Nanobody design against a polymerase beta nucleotidyltransferase domain

The target is a polymerase beta nucleotidyltransferase domain-containing protein from Hyphomicrobiales, possibly just one domain of it.

Target sequence: MDPELLIWFPRIAEWARSVPQIKEVWVFGSRARGNHRPDSDLDVAVVMADGDEGQRLGNWFALAKNWETELSMLISVRVDLDIGDADIATSVVAPALAREGICVFRRTME

Starting nanobody, numbered sequentially along the chain: QVKLEESGGGLVQAGGSLRLSCAASGSTSGLKNMGWFRQAPGKEREFVADIRIGSGNTYYADSVKGRFTIYRDNYKNTVYLQMNSLKPEDTAVYYCNAWDRGTLENYWGQGTQVTVSS

Here is the predicted structure of the unmutated complex.
């Protein structure tokens, strides 16, 4: 695993725990594969908590820009944030998560 | 800075069509997403449609899927919302939104009124 990810993952997990709208956070892309450039973005996917597709997508577009800002300020590279819900994720993101996705955070039901 | 200008709103009968335009000007090279939200009187602003710049991936609220189409003209830095089969519940002020991931700035237009009469 890339040493930078070992530093970033605990920070990302702590951040995600404080955001009730997030069920899971995943890292994918060149940094997950280990073939990135030093200045590559960190590709991050969020699986949204609770709700039907419309509710999850609505919350996503209401909040994701704030989340991308917060995450990008939390670590030393820019974050490229996308929705990771299996029923919403794009034809690029969904296969990438299946192939190389690393789960950083998963909310337990309480 | 990015400035967003909406146009194309108006009054239309139920079942009709309108096309909204949002022209982005200024320092637009960092824009990641452009899209539309709407706000009806007494309701919160809600998501309508979004397009990812570059890839062209699109997303739609359930209430507009199959009726609305978002698309972009790369030459004009302009995003369009084609609205077909309009219903009275589509009546709202429609706001263009753009997200610049490079500068971490979120931009809104001033809004354009869409009114659908029964």

Every structure here is a model, and every binding outcome is a prediction drawn from those models, not a measurement.

The first design makes the substitution R101T in the binder's CDR3, where the arginine forms a salt bridge with target D41 and packs against target E68 and D80. With R101T, predicted binding gets much worse than in the starting design. The model cannot place the variant with confidence, so there are no new contacts to read. A short, branched threonine probably cannot reach into this acidic patch as a long polar side chain can. The starting sequence remains the working design.

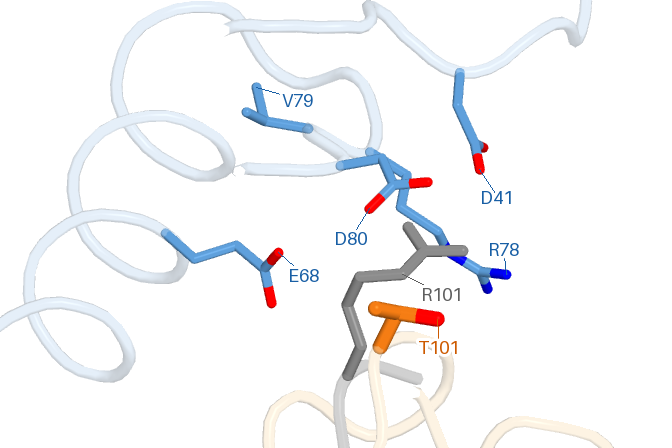
R101T beside target D41, E68, R78 and D80, with the old side chain in gray, the new one in orange and target residues in blue. Only one of the repeated predictions is pictured each time, with dashes for its possible hydrogen bonds; the text counts only contacts that most of the models share.

R52S replaces a CDR2 arginine that forms salt bridges with D80 and D82 on a strand of the target. The variant is predicted to lose a great deal of affinity and is set aside. No reliable pose emerges, but serine has neither the charge nor the length to pair with those aspartates, which likely explains the loss.

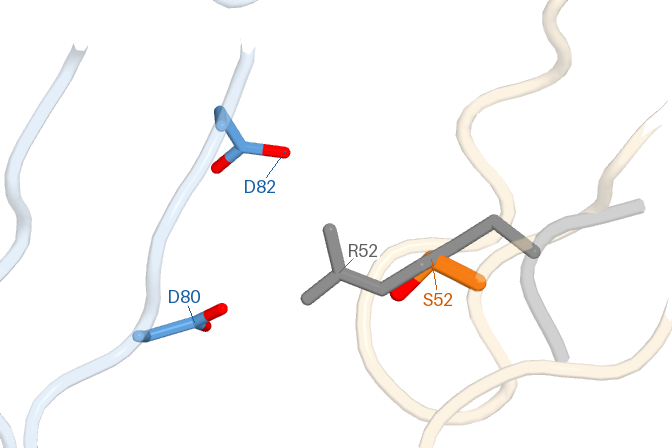
R52S with target D80 and D82.

Also in CDR2, Y59K changes a tyrosine that packs against target L57, F61, I88 and T90 and hydrogen-bonds to target D82. Modeled affinity, with the working design as reference, decreases sharply, and the binding pose becomes uncertain. Lysine could in principle pair with D82, but a flexible, charged chain is probably a poor substitute for a flat ring on this largely hydrophobic surface. The tyrosine stays.

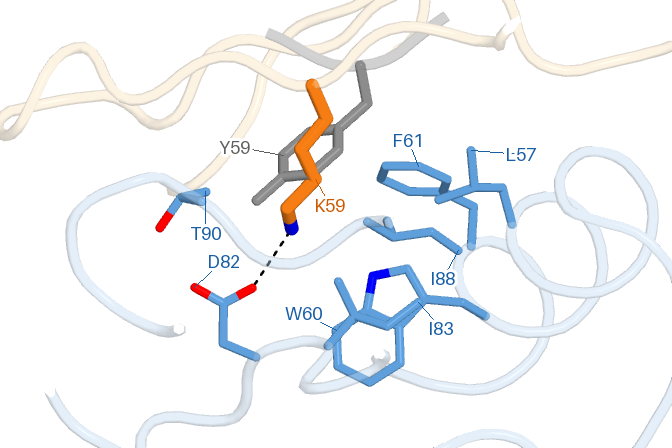
Y59K among target L57, F61, D82, I88 and T90.

Y59T puts threonine in place of the same tyrosine, with its hydrophobic packing and its hydrogen bond to target D82. Compared with the working design, this produces far looser predicted binding, again without a trustworthy pose, and it is discarded. Threonine keeps a hydroxyl but is much smaller, suggesting that the bulk of the ring is what counts.

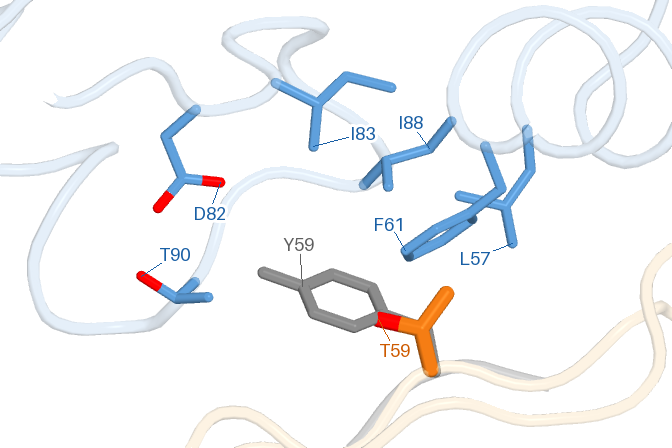
Y59T laid onto the earlier design's pose, with target L57, F61, D82, I88 and T90.

N106E alters a CDR3 asparagine that rests against K65 on a target helix. In the model, the substitution seems to help binding greatly. The glutamate keeps the packing and adds a salt bridge to that lysine, so the gain most likely comes from giving its positive charge a partner. This variant becomes the working design.

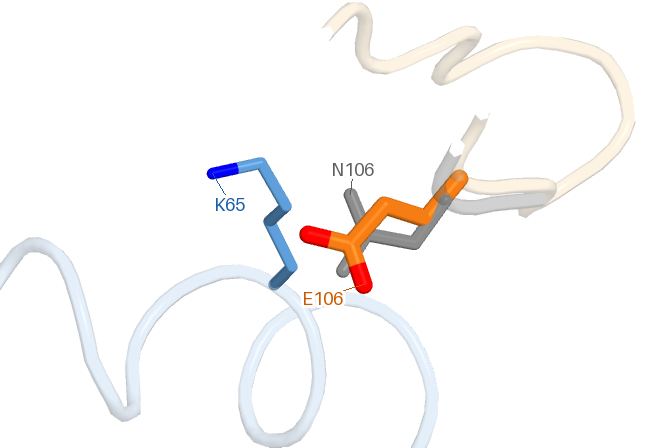
N106E with target K65.

G54R places an arginine at a CDR2 glycine that has no steady contact with the target. Given G54R, predicted binding drops, and the substitution is not kept. The arginine finds no lasting partner either, while elsewhere binder F47 loses its packing on target L57 and binder N57 loses its packing on target T90. The effect looks indirect: the loop may need glycine's backbone freedom to position the surrounding residues.

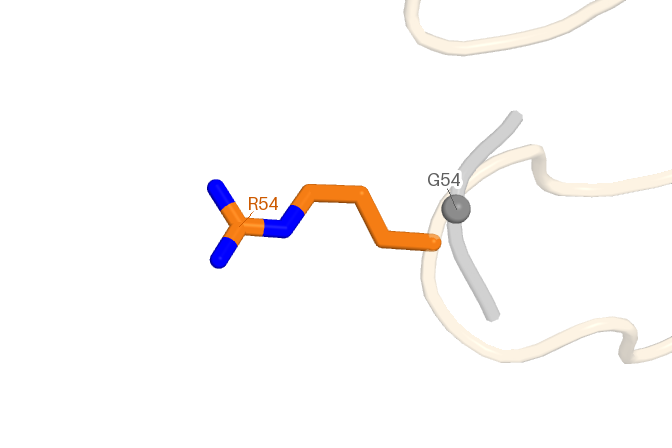
G54R, with no target residue close enough to be drawn.

T103V exchanges a CDR3 threonine, also without a steady target contact, for the similarly shaped but nonpolar valine. Here, computed binding to the target gets better. The valine makes no steady contact either, so the contacts do not explain the gain. T103V joins N106E in the working design.

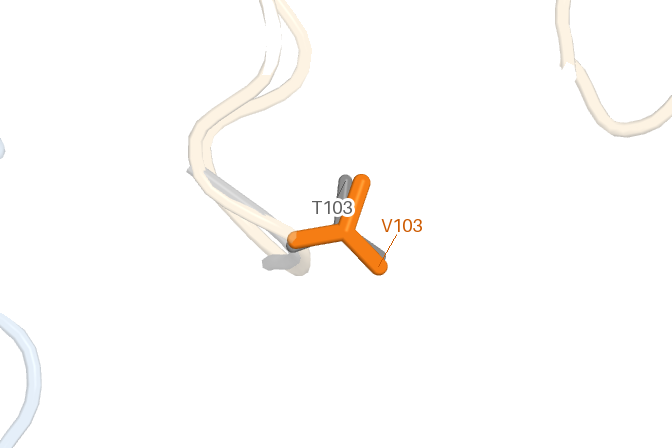
T103V, with no target residue near enough to appear.

Next door, G102R changes a CDR3 glycine whose backbone hydrogen-bonds to target R78. The variant is expected to keep roughly the affinity of the working design. The backbone bond survives and the arginine adds no contact, which suggests that the side chain plays little part here. The working design retains its glycine.

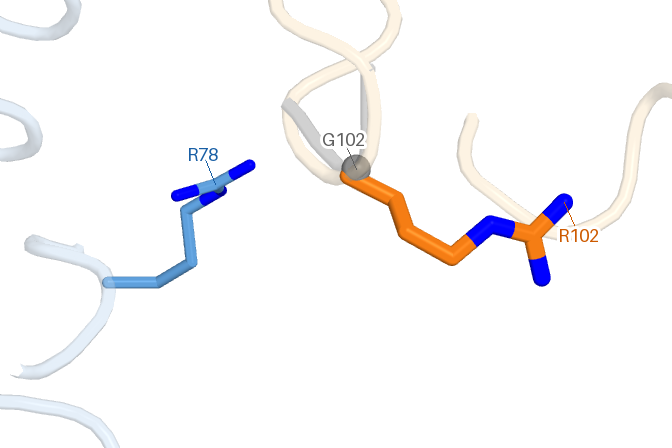
G102R with target R78.

G102A adds only a methyl group to that same glycine, whose link to target R78 runs through the backbone. Predicted affinity is maintained, at about the level of the working design. The hydrogen bond again persists. Since a small side chain and a large charged one behave alike, the position appears tolerant, though neither offers an advantage and neither is carried forward.

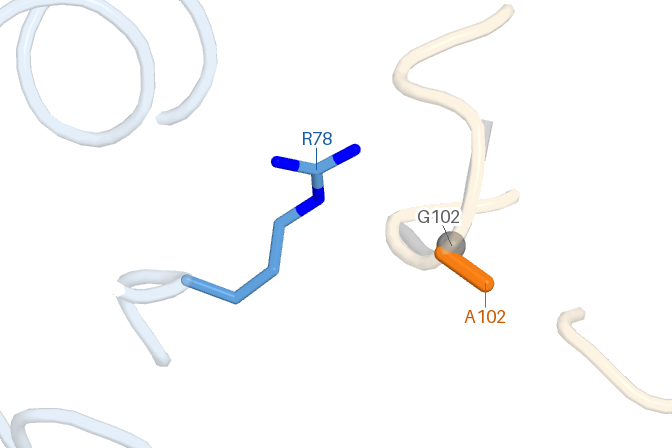
G102A with target R78.

Y59G removes the side chain of the CDR2 tyrosine, which in the current working design packs against target L57, F61, I83 and I88. The substitution produces much looser binding in the prediction and is rejected. The model settles on no dependable pose. As with lysine and threonine, the likely cause is the missing ring, and glycine leaves nothing at all to cover the hydrophobic patch.

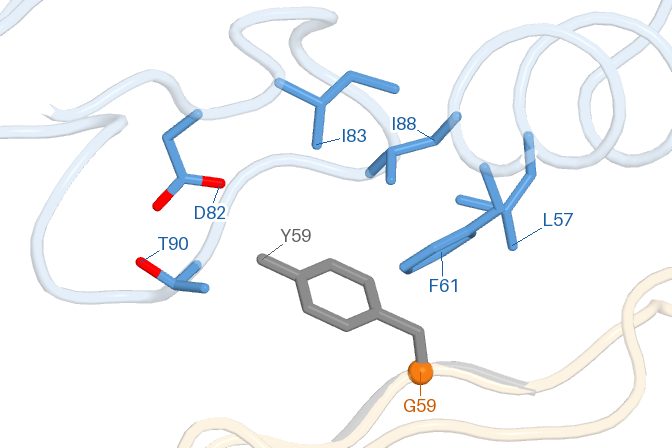
Y59G laid onto the earlier design's pose, with target L57, F61, I83 and I88.

R101P returns to the CDR3 arginine, which now bridges to target D41, packs on target E68 and D80, and hydrogen-bonds through its backbone to target R78. Proline seems to hurt modeled binding and is not adopted. Of those contacts, it keeps only the packing on E68. Binder G102 also loses its backbone bond to R78, and binder L104 no longer packs on that residue. A like-charge pairing between binder D62 and target E53 disappears too, without rescuing the result. Proline has no polar side chain or backbone NH to offer, and its rigidity may reshape the loop.

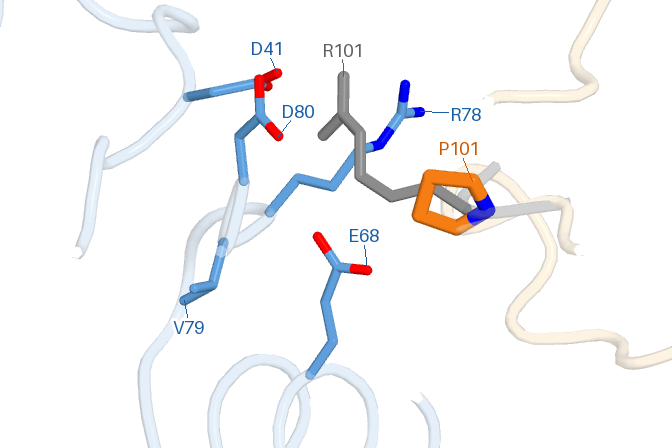
R101P with target D41, E68, R78 and D80.

R101Q puts glutamine in place of the same arginine, which contacts target D41, E68, R78 and D80. Given R101Q, predicted binding stays about level. The glutamine hydrogen-bonds to E68 and D80 and packs against E68 and R78. The D41 salt bridge is gone, as are the contacts of binder G102 and L104 with R78, so the new bonds apparently make up the difference. Taken with threonine and proline, this suggests that the position needs reach and hydrogen-bond donors more than a positive charge. The working design keeps R101.

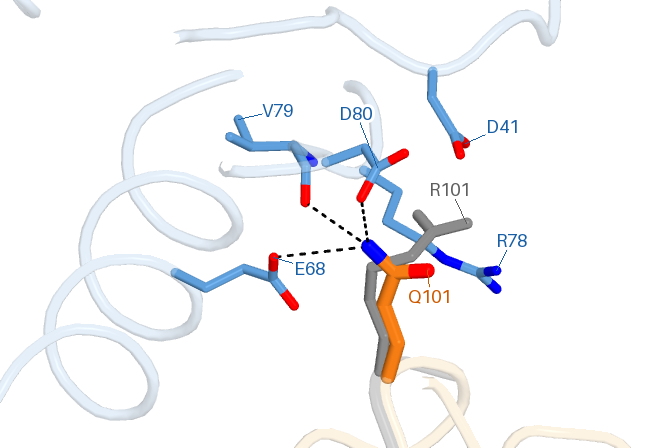
R101Q with target D41, E68, R78 and D80.

N57S shortens a CDR2 asparagine that packs against T90 in a target loop. With this substitution, computed binding stays about where it was. The serine only grazes T90, so close packing there seems to contribute little, and a small polar residue appears sufficient. The working design is unchanged.

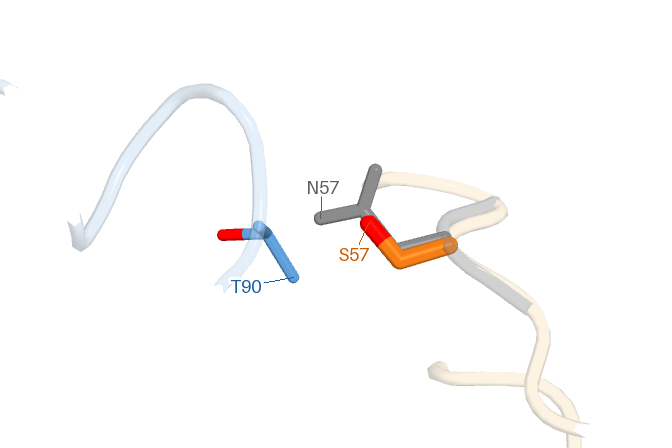
N57S with target T90.

N57R brings a long, positively charged side chain to the same asparagine's place against target T90. The variant is predicted to lose affinity and is set aside. The arginine still packs on T90, so the contacts give no clear reason for the loss. It gains no salt bridge, and its extra bulk or unpaired charge may be a burden here.

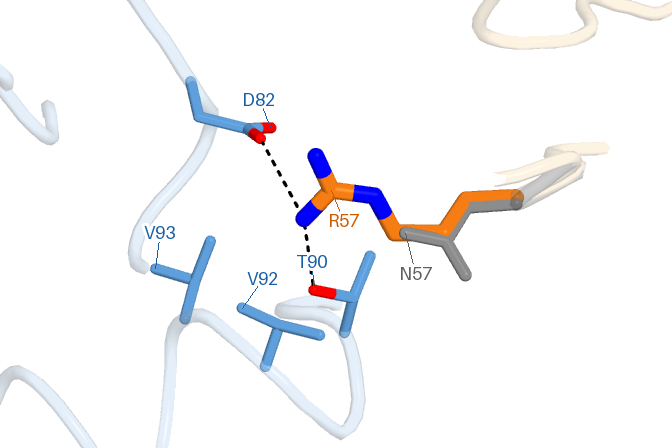
N57R with target D82, T90, V92 and V93.

R52K swaps one basic residue for another in CDR2, where the working design's arginine forms a salt bridge with target D80. Modeled affinity following R52K decreases. The lysine bridges to target D82 instead. Charge alone is apparently not enough, and arginine's longer reach and broad guanidinium group probably suit these neighboring aspartates better. The loss is milder than the one seen earlier with serine, but the arginine stays.

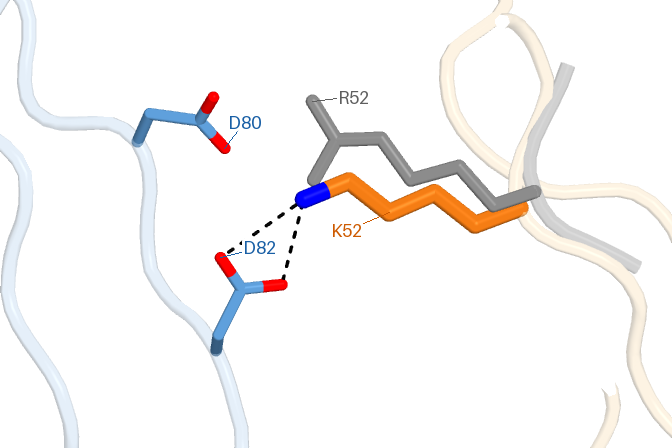
R52K with target D80 and D82.

E106S replaces the CDR3 glutamate that packs against target K65 and forms a salt bridge with it. Compared with the working design, it produces far looser predicted binding. The serine hardly reaches the lysine, and binder Y59 also loses its packing on target L57. Both neutral residues seen at this position, asparagine and serine, fare much worse than glutamate, which supports the salt bridge as the source of its advantage. E106 is retained.

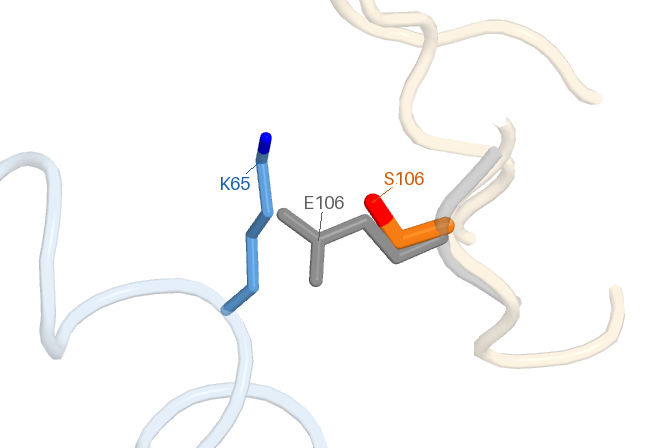
E106S with target K65.

Y59F removes the hydroxyl from the CDR2 tyrosine that packs against target L57, F61, I83 and I88. The substitution seems to help predicted binding. Phenylalanine keeps all of that packing and also touches target T90. The tyrosine's original hydrogen bond to target D82 is already absent in the working design, so the hydroxyl probably has little to offer, and a purely nonpolar ring may sit better in the patch. Y59F is added to the working design.

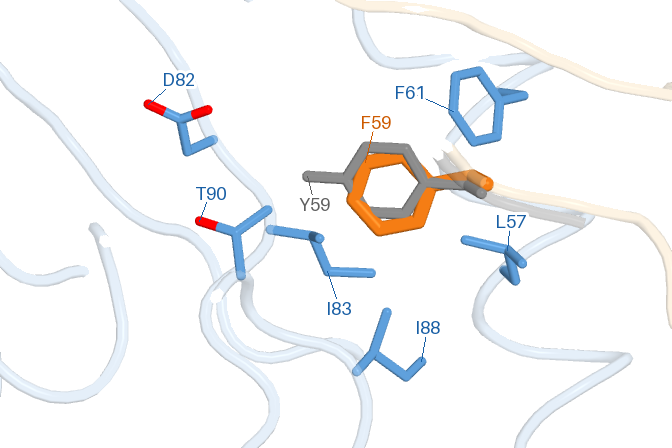
Y59F among target L57, F61, I83, I88 and T90.

N57L puts a hydrophobic leucine in place of the CDR2 asparagine that packs on target T90. Given N57L, computed binding drops, and the asparagine is kept. The leucine only brushes target S91, and neither it nor binder F59 packs on T90 any longer. With serine tolerated and both arginine and leucine unfavorable, this spot seems to suit a compact polar residue.

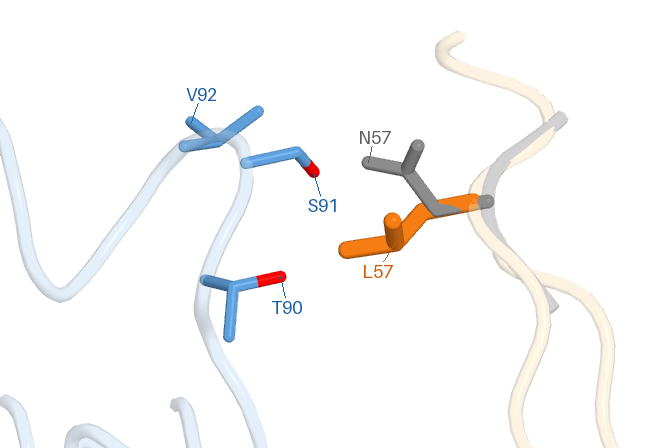
N57L with target T90, S91 and V92.

The best design overall carries Y59F, T103V and N106E. It is predicted to bind far better than the starting nanobody, and its interface is modeled with confidence.

Final sequence: QVKLEESGGGLVQAGGSLRLSCAASGSTSGLKNMGWFRQAPGKEREFVADIRIGSGNTFYADSVKGRFTIYRDNYKNTVYLQMNSLKPEDTAVYYCNAWDRGVLEEYWGQGTQVTVSS

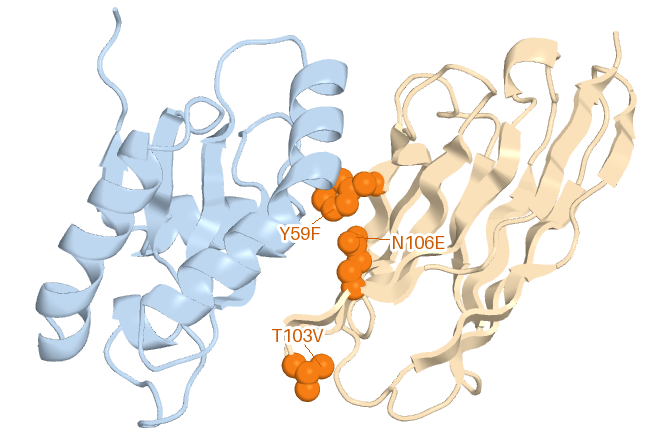
The final complex, with the target in pale blue, the binder in pale orange and the side chains that differ from the start as orange spheres.

Against this target, the predictions favor an aromatic ring on the hydrophobic patch, combined with well-matched polar partners for the charged residues. Binder position 59 covers target L57, F61, I83 and I88, and does best with phenylalanine, followed by tyrosine. Position 106 needs an acidic side chain that reaches target K65, and glutamate there gives the largest predicted gain. Position 52 prefers arginine for target D80 and D82. Position 101 calls for a long hydrogen-bond donor, arginine or glutamine, near target E68 and D80. Valine is favored over threonine at 103 for reasons the contacts do not reveal, while 102 works through its backbone and accepts glycine, alanine or arginine.

Other binder contacts appear in the final model but have not been tested by substitution. These include F47 on target L57 and F61, K32 with target E68 and D80, W99 on target K65 and E68, and L104 on target T69, S72 and R78. On the binder, the predictions argue against a nonaromatic residue at 59, a short neutral one at 106, serine or lysine at 52, threonine or proline at 101, a bulkier residue at 57, and arginine in place of the glycine at 54.